Reading a nanobody interface, one mutation at a time

Start with a single glutamate. It sits on a helix of a small protein, negatively charged, yet with greasy neighbours close by. What should a binder put against it: an opposite charge, a hydrogen bond, or something nonpolar? Keep that question in mind throughout.

The protein is a Nuclease A inhibitor family member from Acidobacteriota, and the sequence used here may be only one domain of it. The binder is a nanobody, a single antibody domain of 120 residues that reaches its target mostly through three loops, CDR1, CDR2 and CDR3. Every structure and every verdict below is calculated by a model; nothing has been measured at the bench.

The target's sequence: MRSDEQIVEDLERATAGLFIMSESDYPFQVIRWEGLNEITPQFLREVTGQNDDAPVTVQSVAGFFGNRMAVQKLTGERDRVELKGYEALLRILNDNLDDLKVYRIGEINIPVFILGRSKTGNWLGLSTRVVET
The nanobody we begin with: QVQLQESGGGLVQAGGSLRLSCAASGRTSSIFAMAWFRQTPGKEREFVAAILRSGIITLYADSVKGRLTISRGNAKNTVSLQMNVLKPDDTAVYYCAADTRRIGLRYEYWGQGTQVTVSS

Modelled complex:
């Protein structure tokens, strides 16, 4: 059974040098949120500094990465390195976290959280950003 | 740079109350969240409670819900921890912490701590 610290360390290692590819590329940061029973739109808007009416959308992790992996298969060697990175990351997330979801806040320059619940009840995962016009 | 100063610790009998206070100084406009942690000797530091910049969102560890309350203090850039129905298990050094990063709740500034001792 992996501890929260071990999961965080695995995610830090797996994301080192890895970027999410969109109109602008962004790195990942590891997230550990304690004392939070559930993730709400209000909380997400506040932690990202968004307006009270900013859209919050939720999707599966498989959907989020699957779309990006499909686009990247068309572009060559560098994209194969990113695909291996995403596959490794997905394995860590799926093996260690429950209720795994992707949360997107706002439009155009979009903060993204990829989060699930660990065995201790804390929320762990990643933050990043995508640009979509 | 942010500096944090705790106050209000002390000795109290089980069932009693204490109010801890933490005052922030320095670059306080950058503070996104403030929190309380506690630590007993030989154990890892334990999250207790946090309050975000708006003052609307508060977070609590399950072990303290209903007994401890984090709030904004009366003075500017202060937070308080109201501690009610105290138990010997609440004995610890209580640390104030501040997060200046907007996405992490990753507390990078820490006070020196204040001792709370609950006698049976």
């Amino acid at each position: 059974m992996r501890s929260d610290e071990q999961i965080v360390e695995d995610l830090e290692r797996a994301t080192a040098g890895l970027f999410i590819m969109s109109e602008s590329d962004y790195p990942f940061q590891v997230i550990r949120w304690e004392g939070l029973n559930e993730i709400t739109p209000q909380f997400l808007r506040e932690v990202t500094g968004q307006n009270d009416d900013a859209p919050v959308t939720v999707q599966s992790v498989a959907g989020f990465f699957g779309n990006r992996m499909a686009v990247q298969k068309l572009t060559g060697e560098r994209d194969r390195v990113e695909l291996k990175g995403y596959e490794a990351l997905l394995r860590i997330l799926n093996d260690n976290l429950d209720d795994l979801k992707v949360y997107r806040i706002g439009e155009i320059n979009i903060p993204v959280f990829i989060l699930g619940r660990s065995k201790t009840g804390n929320w762990l995962g990643l933050s990043t950003r995508v640009v979509e016009t | 740079q942010v500096q944090l100063q705790e106050s209000g610790g002390g000795l109290v009998q089980a069932g009693g109350s204490l109010r801890l206070s933490c005052a922030a100084s320095g670059r306080t406009s950058s503070i996104f969240a403030m929190a309380w942690f506690r630590q007993t000797p030989g154990k890892e530091r334990e999250f207790v409670a946090a309050i975000l910049r708006s003052g609307i969102i508060t977070l609590y560890a399950d072990s303290v819900k209903g007994r401890l309350t984090i709030s904004r203090g009366n003075a500017k850039n202060t937070v308080s921890l109201q501690m009610n129905v105290l138990k010997p298990d609440d004995t610890a050094v209580y640390y104030c912490a501040a997060d200046t990063r907007r996405i992490g709740l990753r507390y990078e500034y820490w006070g020196q701590g204040t001792q709370v001792t609950v006698s049976s």

Residues are numbered sequentially along each chain, so the numbers may differ from standard antibody schemes. Our glutamate is the target's E46. Around it lie Q42, F43 and V47 on helices, W33 on a strand, and E34, G35 and L36 in a loop. In the starting model, the binder's F32 (CDR1) lies against E46 and V47. From CDR2, L52 covers F43 and E46, I57 covers Q42, F43 and E46, and L59 rests on G35 and L36. S54 hydrogen-bonds to E46 through both its backbone and its side chain. From CDR3, L105 meets W33 and F43, and R106 hydrogen-bonds to Q29.

Each trial changes the working design, meaning the best one so far, and is judged against it.

1. Is binding better after L59K and I103F, or not? Not; it is predicted to be much worse, and the working design stays. L59, in CDR2, sits against the target's G35 and L36, while I103, in CDR3, only grazes Q29, I31 and S127. The model cannot place the variant with confidence, so its new contacts are unknown. A likely factor is that lysine brings a positive charge to a spot where leucine offered a nonpolar surface.

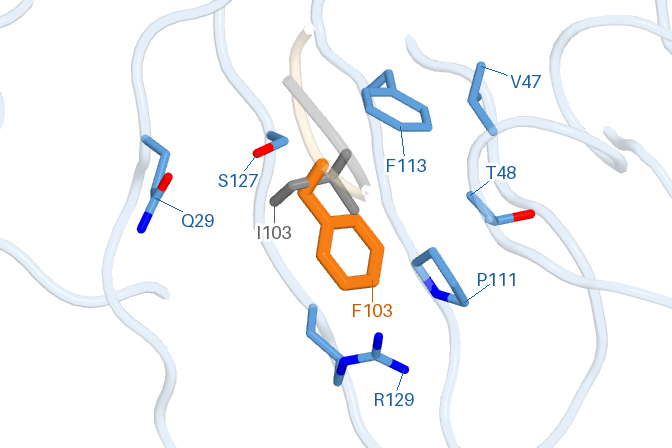
I103F laid onto the starting design's pose, with the old side chain in gray, the new one in orange, and target residues including Q29, F113 and S127 in blue. These views use one predicted model apiece and draw its polar contacts as dashes; the text goes by what most predictions agree on, which may be fewer bonds.

2. How would you rate R53Y with L59Y as a modification to binding? Harmful, most likely, and by a large margin in the prediction; neither mutation is kept. Both residues are in CDR2. R53 has only a light contact with the target's E46, whereas L59 covers G35 and L36. No reliable pose comes back for the pair. Tyrosine is bulkier than leucine and carries a polar hydroxyl, which may suit the site at 59 poorly.

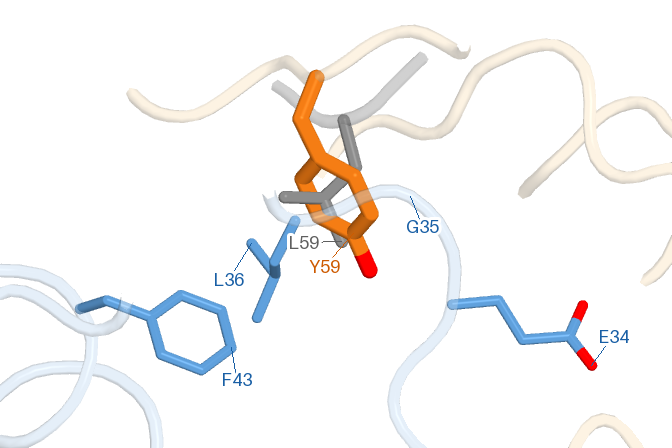
L59Y beside the target's E34, G35, L36 and F43.

3. Would you classify the L52M, S54R variant as affinity-enhancing, affinity-reducing or neutral? Affinity-reducing, the model predicts, so the working design is unchanged. In CDR2, L52 covers the target's F43 and E46, and S54 makes its two hydrogen bonds to E46. What replaces these contacts is unclear, because the variant's pose is not trustworthy. Arginine's charge is opposite to that of E46, but it is far larger than serine, and that size may be the trouble.

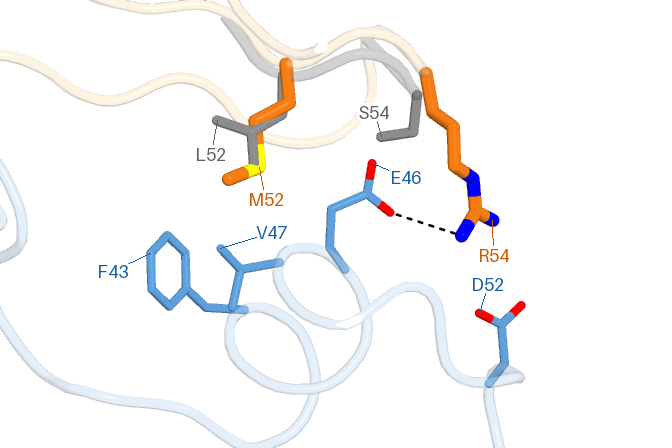
L52M and S54R near the target's F43, E46 and V47.

4. Now take L52V and L59R: is binding better, or not? Not; the prediction is much worse, and both leucines stay. L52 lies over F43 and E46 of the target, L59 over G35 and L36. Again the variant has no dependable pose. Arginine at 59 puts a charge where a nonpolar side chain had been, a plausible cost, though the pair cannot tell us how much valine contributes.

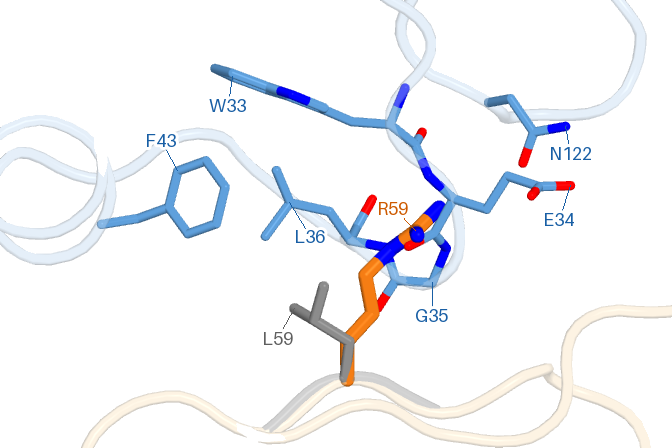
L59R laid onto the starting design's pose, near the target's W33, G35, L36 and F43.

5. Rate I57K together with R106D. Harmful, most likely, with a large predicted loss; the working design carries on as it was. I57, in CDR2, spans the target's Q42, F43 and E46, and R106, in CDR3, hydrogen-bonds to Q29. The model settles on no clear arrangement for the variant. Lysine could in principle attract E46, but it gives up isoleucine's nonpolar surface, and that may matter more beside F43.

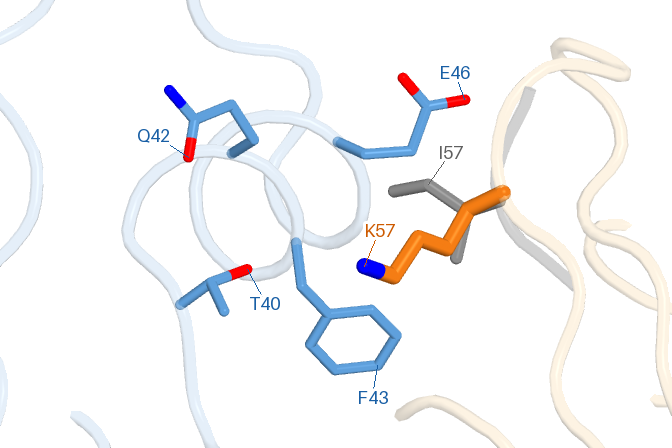
I57K beside the target's T40, Q42, F43 and E46.

6. Here is a gentler change, I57V, alongside R102S. Affinity-enhancing, affinity-reducing or neutral? Affinity-reducing, by prediction, and neither mutation is adopted. I57 covers Q42, F43 and E46 of the target, while R102, in CDR3, makes only slight contact with V47. The new pose is too uncertain to read. Valine is nonpolar like isoleucine but smaller, so it may fill the same space less well.

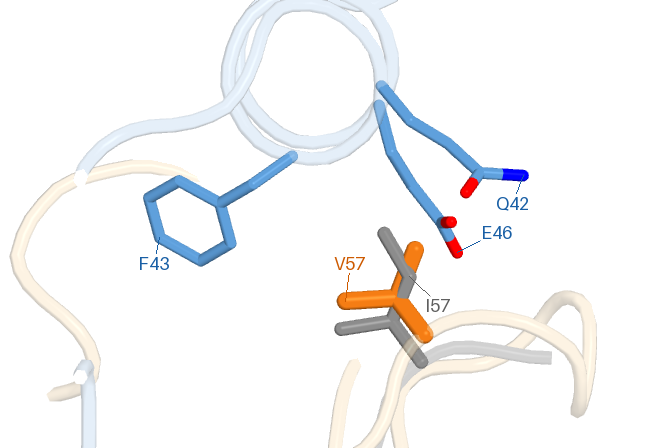
I57V beside the target's Q42, F43 and E46.

7. Is binding better with L52Y and S54G, or not? It is much worse, according to the model, and the working design holds. L52 covers the target's F43 and E46, and S54 hydrogen-bonds to E46 through backbone and side chain alike. The variant's own contacts cannot be stated with confidence. One thing is certain chemically: glycine has no hydroxyl, so the side-chain bond cannot form, which probably contributes.

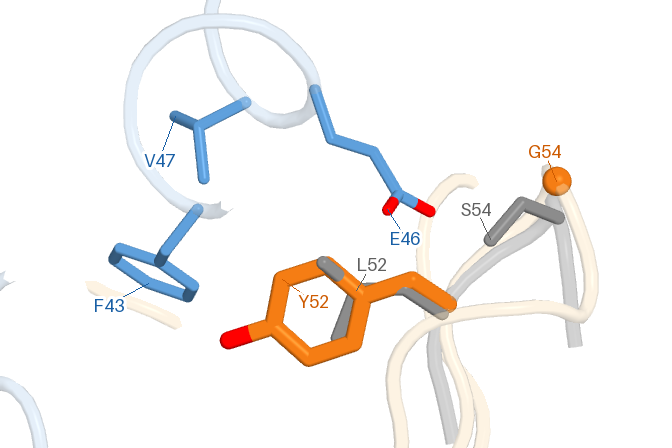
L52Y and S54G near the target's F43, E46 and V47.

8. What rating would you give S54N with I57S? Harmful, most likely, and strongly so in the prediction; serine 54 and isoleucine 57 both remain. The first makes hydrogen bonds to the target's E46, and the second covers Q42, F43 and E46. Once more there is no firm pose for the variant. Serine is smaller and more polar than isoleucine, so position 57 presumably loses nonpolar contact.

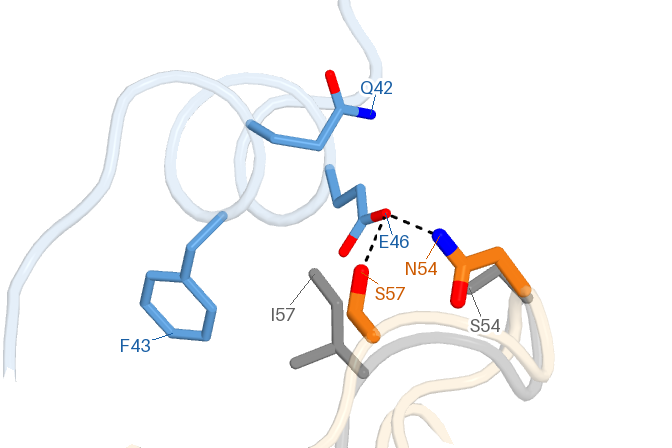
S54N and I57S beside the target's Q42, F43 and E46.

9. Classify L59I with R102Y: enhancing, reducing or neutral? Affinity-reducing, and by a wide predicted margin, so the design does not move. L59 rests on the target's G35 and L36; R102 has its slight contact with V47. The variant's placement is unresolved. Isoleucine is as nonpolar as leucine and the same size, but branches differently, so side-chain shape may matter here.

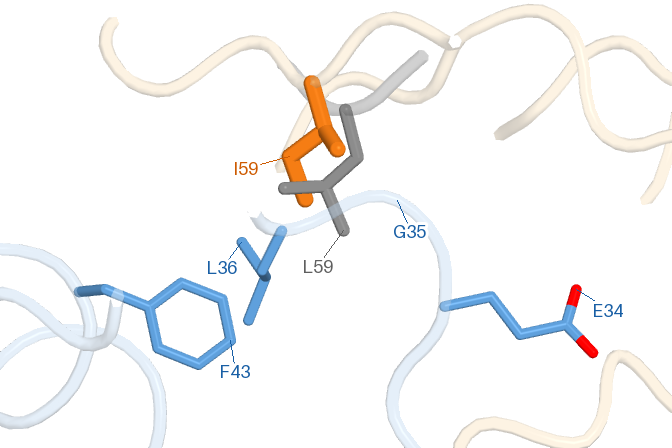
L59I beside the target's E34, G35, L36 and F43.

10. Suppose two lysines face that glutamate, through F32K and L52K. Is binding better? No; it is predicted to be much worse, and neither lysine is kept. F32, in CDR1, lies on the target's E46 and V47, and L52, in CDR2, on F43 and E46. The model offers no confident view of the double mutant. The likely lesson is that opposite charge alone does not repay the loss of two nonpolar side chains.

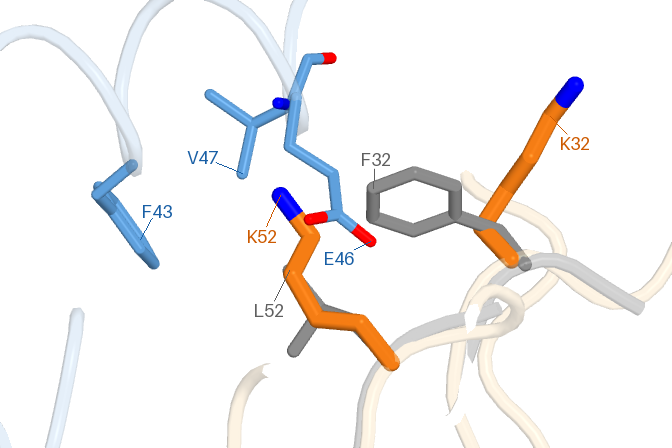
F32K and L52K laid onto the starting design's pose, near the target's F43, E46 and V47.

11. Rate F32M with R106S. Beneficial, most likely: the model ranks the pair better, and both mutations enter the working design. Yet look at the contacts. F32 covered E46 and V47 of the target, while M32 only skims E46 and G49. R106 had a hydrogen bond to Q29, and S106 has no steady contact. Elsewhere, L52 now reaches V47, the backbone of R53 hydrogen-bonds to E46, and L59 exchanges L36 for F43. These shifts do not clearly explain the gain, nor show which mutation earns it.

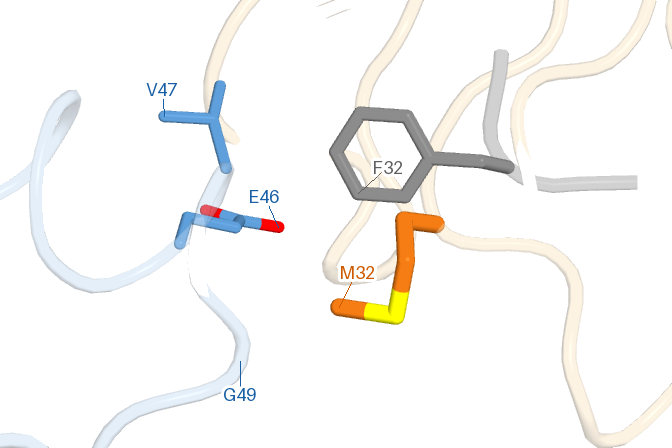
F32M beside the target's E46, V47 and G49.

12. Working from that new design, how do you classify L52R with I57T? Affinity-reducing, with a large predicted drop, so M32 and S106 stay while these two mutations go. This time the pose can be read. R52 keeps to the target's F43 and E46 and forms a salt bridge with E46, but loses V47. T57 trades its cover of Q42, F43 and E46 for a hydrogen bond to E46. The backbone bonds from R53 and S54 to E46 also vanish. New polar links apparently do not make up for the contacts lost.

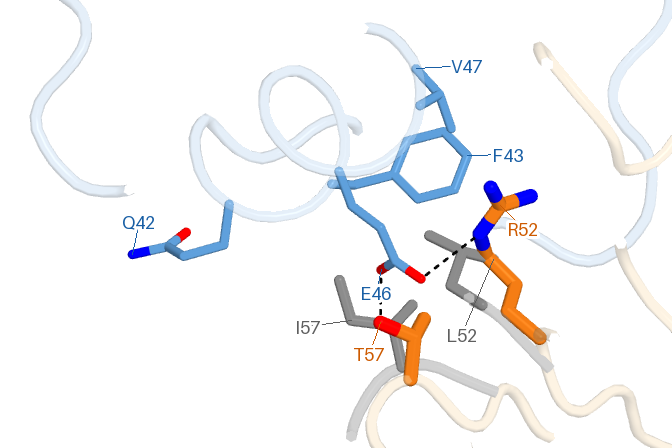
L52R and I57T near the target's Q42, F43, E46 and V47.

13. Is binding better after I57L and L59I, which exchange one nonpolar side chain for another? Not; the prediction is much worse, and the working design remains. I57 covers the target's Q42, F43 and E46, and L59 now rests on G35 and F43. The variant has no reliable pose. Since polarity and size hardly change, the difference in branching is the likeliest suspect.

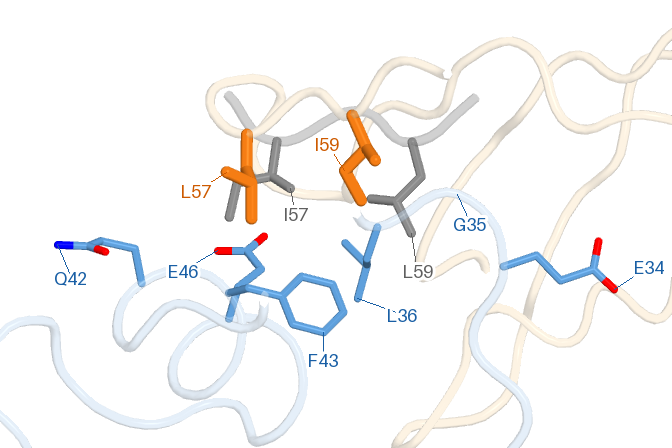
I57L and L59I near the target's G35, L36, F43 and E46.

14. And S54N with I57R, how does that rate? Harmful, most likely, with a large predicted loss; neither is carried forward. S54 hydrogen-bonds to the target's E46 by backbone and side chain, and I57 covers Q42, F43 and E46. The new contacts cannot be trusted. Arginine is charged and larger than isoleucine, so it may fit poorly beside F43 despite the nearby glutamate.

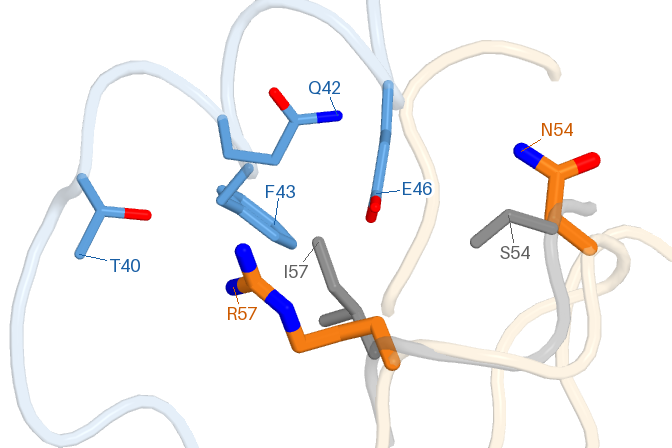
S54N and I57R beside the target's T40, Q42, F43 and E46.

15. Classify I57T with I103L. Affinity-reducing, again by a large predicted margin, and the design stands. T57 still touches the target's F43 and hydrogen-bonds to E46, but its cover of Q42 is gone. At 103 the backbone bond to S127 survives the change. L59 regains L36, while L52 loses V47 and the backbone bonds from R53 and S54 to E46 disappear. Threonine's smaller, more polar side chain may be part of the cost.

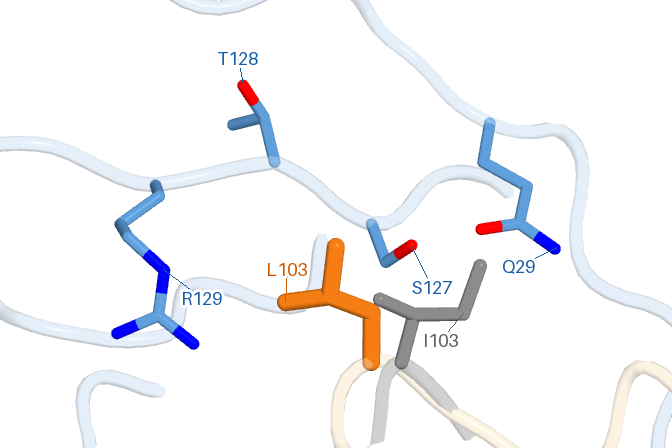
I103L beside the target's Q29, S127, T128 and R129.

16. Is binding better with I103L and G104E? Not; it is predicted to be much worse, and both are dropped. Yet L103 gains the target's T48 and F113 and a backbone-to-backbone bond with V47, in place of its bond to S127. E104 hydrogen-bonds to Q29, where G104's backbone had bonded to W33. F47 adds G35, L59 adds L36, Y60 pairs backbone-to-backbone with G35, and L52 loses V47. The contacts alone do not account for so large a fall; a negative charge near I31 and W33 may be unwelcome.

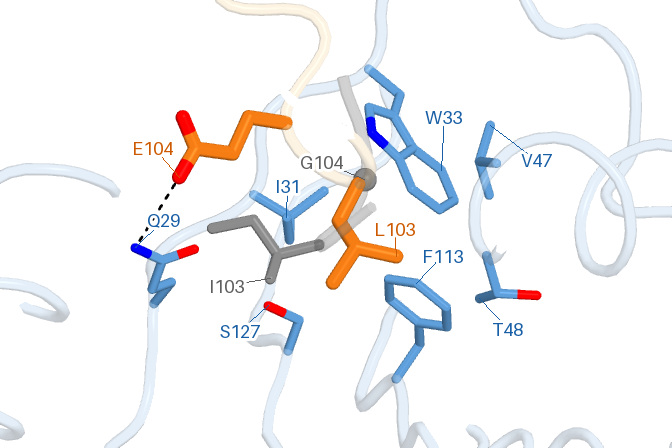
I103L and G104E near the target's Q29, W33, V47 and F113.

17. Last question: how do you rate M32F with G104P? Beneficial, most likely; the model ranks it better, and both mutations are kept. F32 is back against the target's E46 and V47, where M32 had only skimmed the surface. P104 lies on Q29 and I31 while its backbone still bonds to W33. F47 adds G35, L59 adds L36, and Y60 pairs with G35 through the backbone. In exchange, L52 and L105 let go of V47, and R53 loses its backbone bond to E46. Added nonpolar contact at 32 and 104 is a reasonable explanation, but the two are not separated.

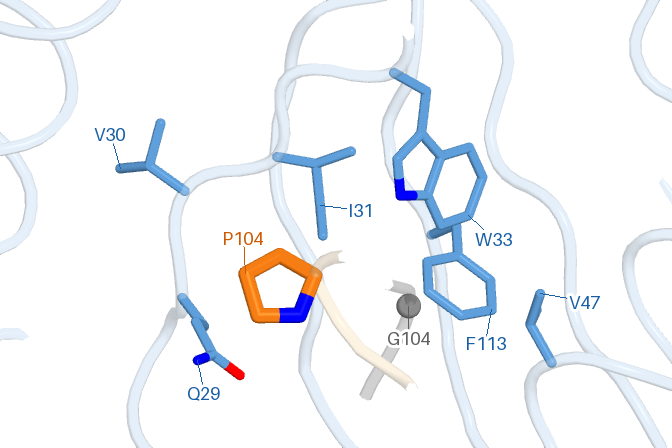
G104P beside the target's Q29, I31, W33 and F113.

This last variant is the best of the series, predicted to be far better than the start. It differs from it by G104P and R106S, since position 32 has returned to phenylalanine. The model is moderately confident in its interface.

The final sequence: QVQLQESGGGLVQAGGSLRLSCAASGRTSSIFAMAWFRQTPGKEREFVAAILRSGIITLYADSVKGRLTISRGNAKNTVSLQMNVLKPDDTAVYYCAADTRRIPLSYEYWGQGTQVTVSS

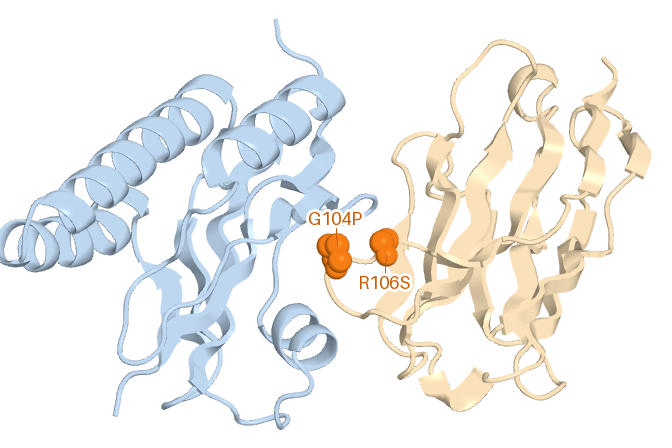
The whole final complex, with the target in pale blue, the binder in pale orange, and the side chains that differ from the start as orange spheres.

So what does this target want from a binder? The predictions favor a nonpolar CDR2 surface with one small polar residue in it. Leucine at 52 covers F43 and E46, isoleucine at 57 covers Q42, F43 and E46, and leucine at 59 covers G35, L36 and F43. Every replacement tried at these three positions ranks lower, even close relatives, though always with a partner mutation, so no single change is proven guilty. Serine at 54 is favored for its hydrogen bonds to E46; arginine, glycine and asparagine all appear in losing pairs.

At 32, phenylalanine gives the fuller contact with E46 and V47. Methionine is tolerated in one improved design, while lysine appears in a poor one. In CDR3, proline at 104 is favored beside Q29 and I31, and glutamate there is suspect. Serine at 106 belongs to the best design even though it gives up a hydrogen bond, for reasons the contacts do not reveal. Isoleucine at 103 is the safer choice, since phenylalanine and leucine occur only in losing pairs.

And the glutamate we began with? The predictions favor answering E46 with serine's hydrogen bonds and nonpolar neighbours. What they advise against is chasing its charge with lysine or arginine at 52, 54 or 57, where the contacts given up seem to matter more than the attraction gained.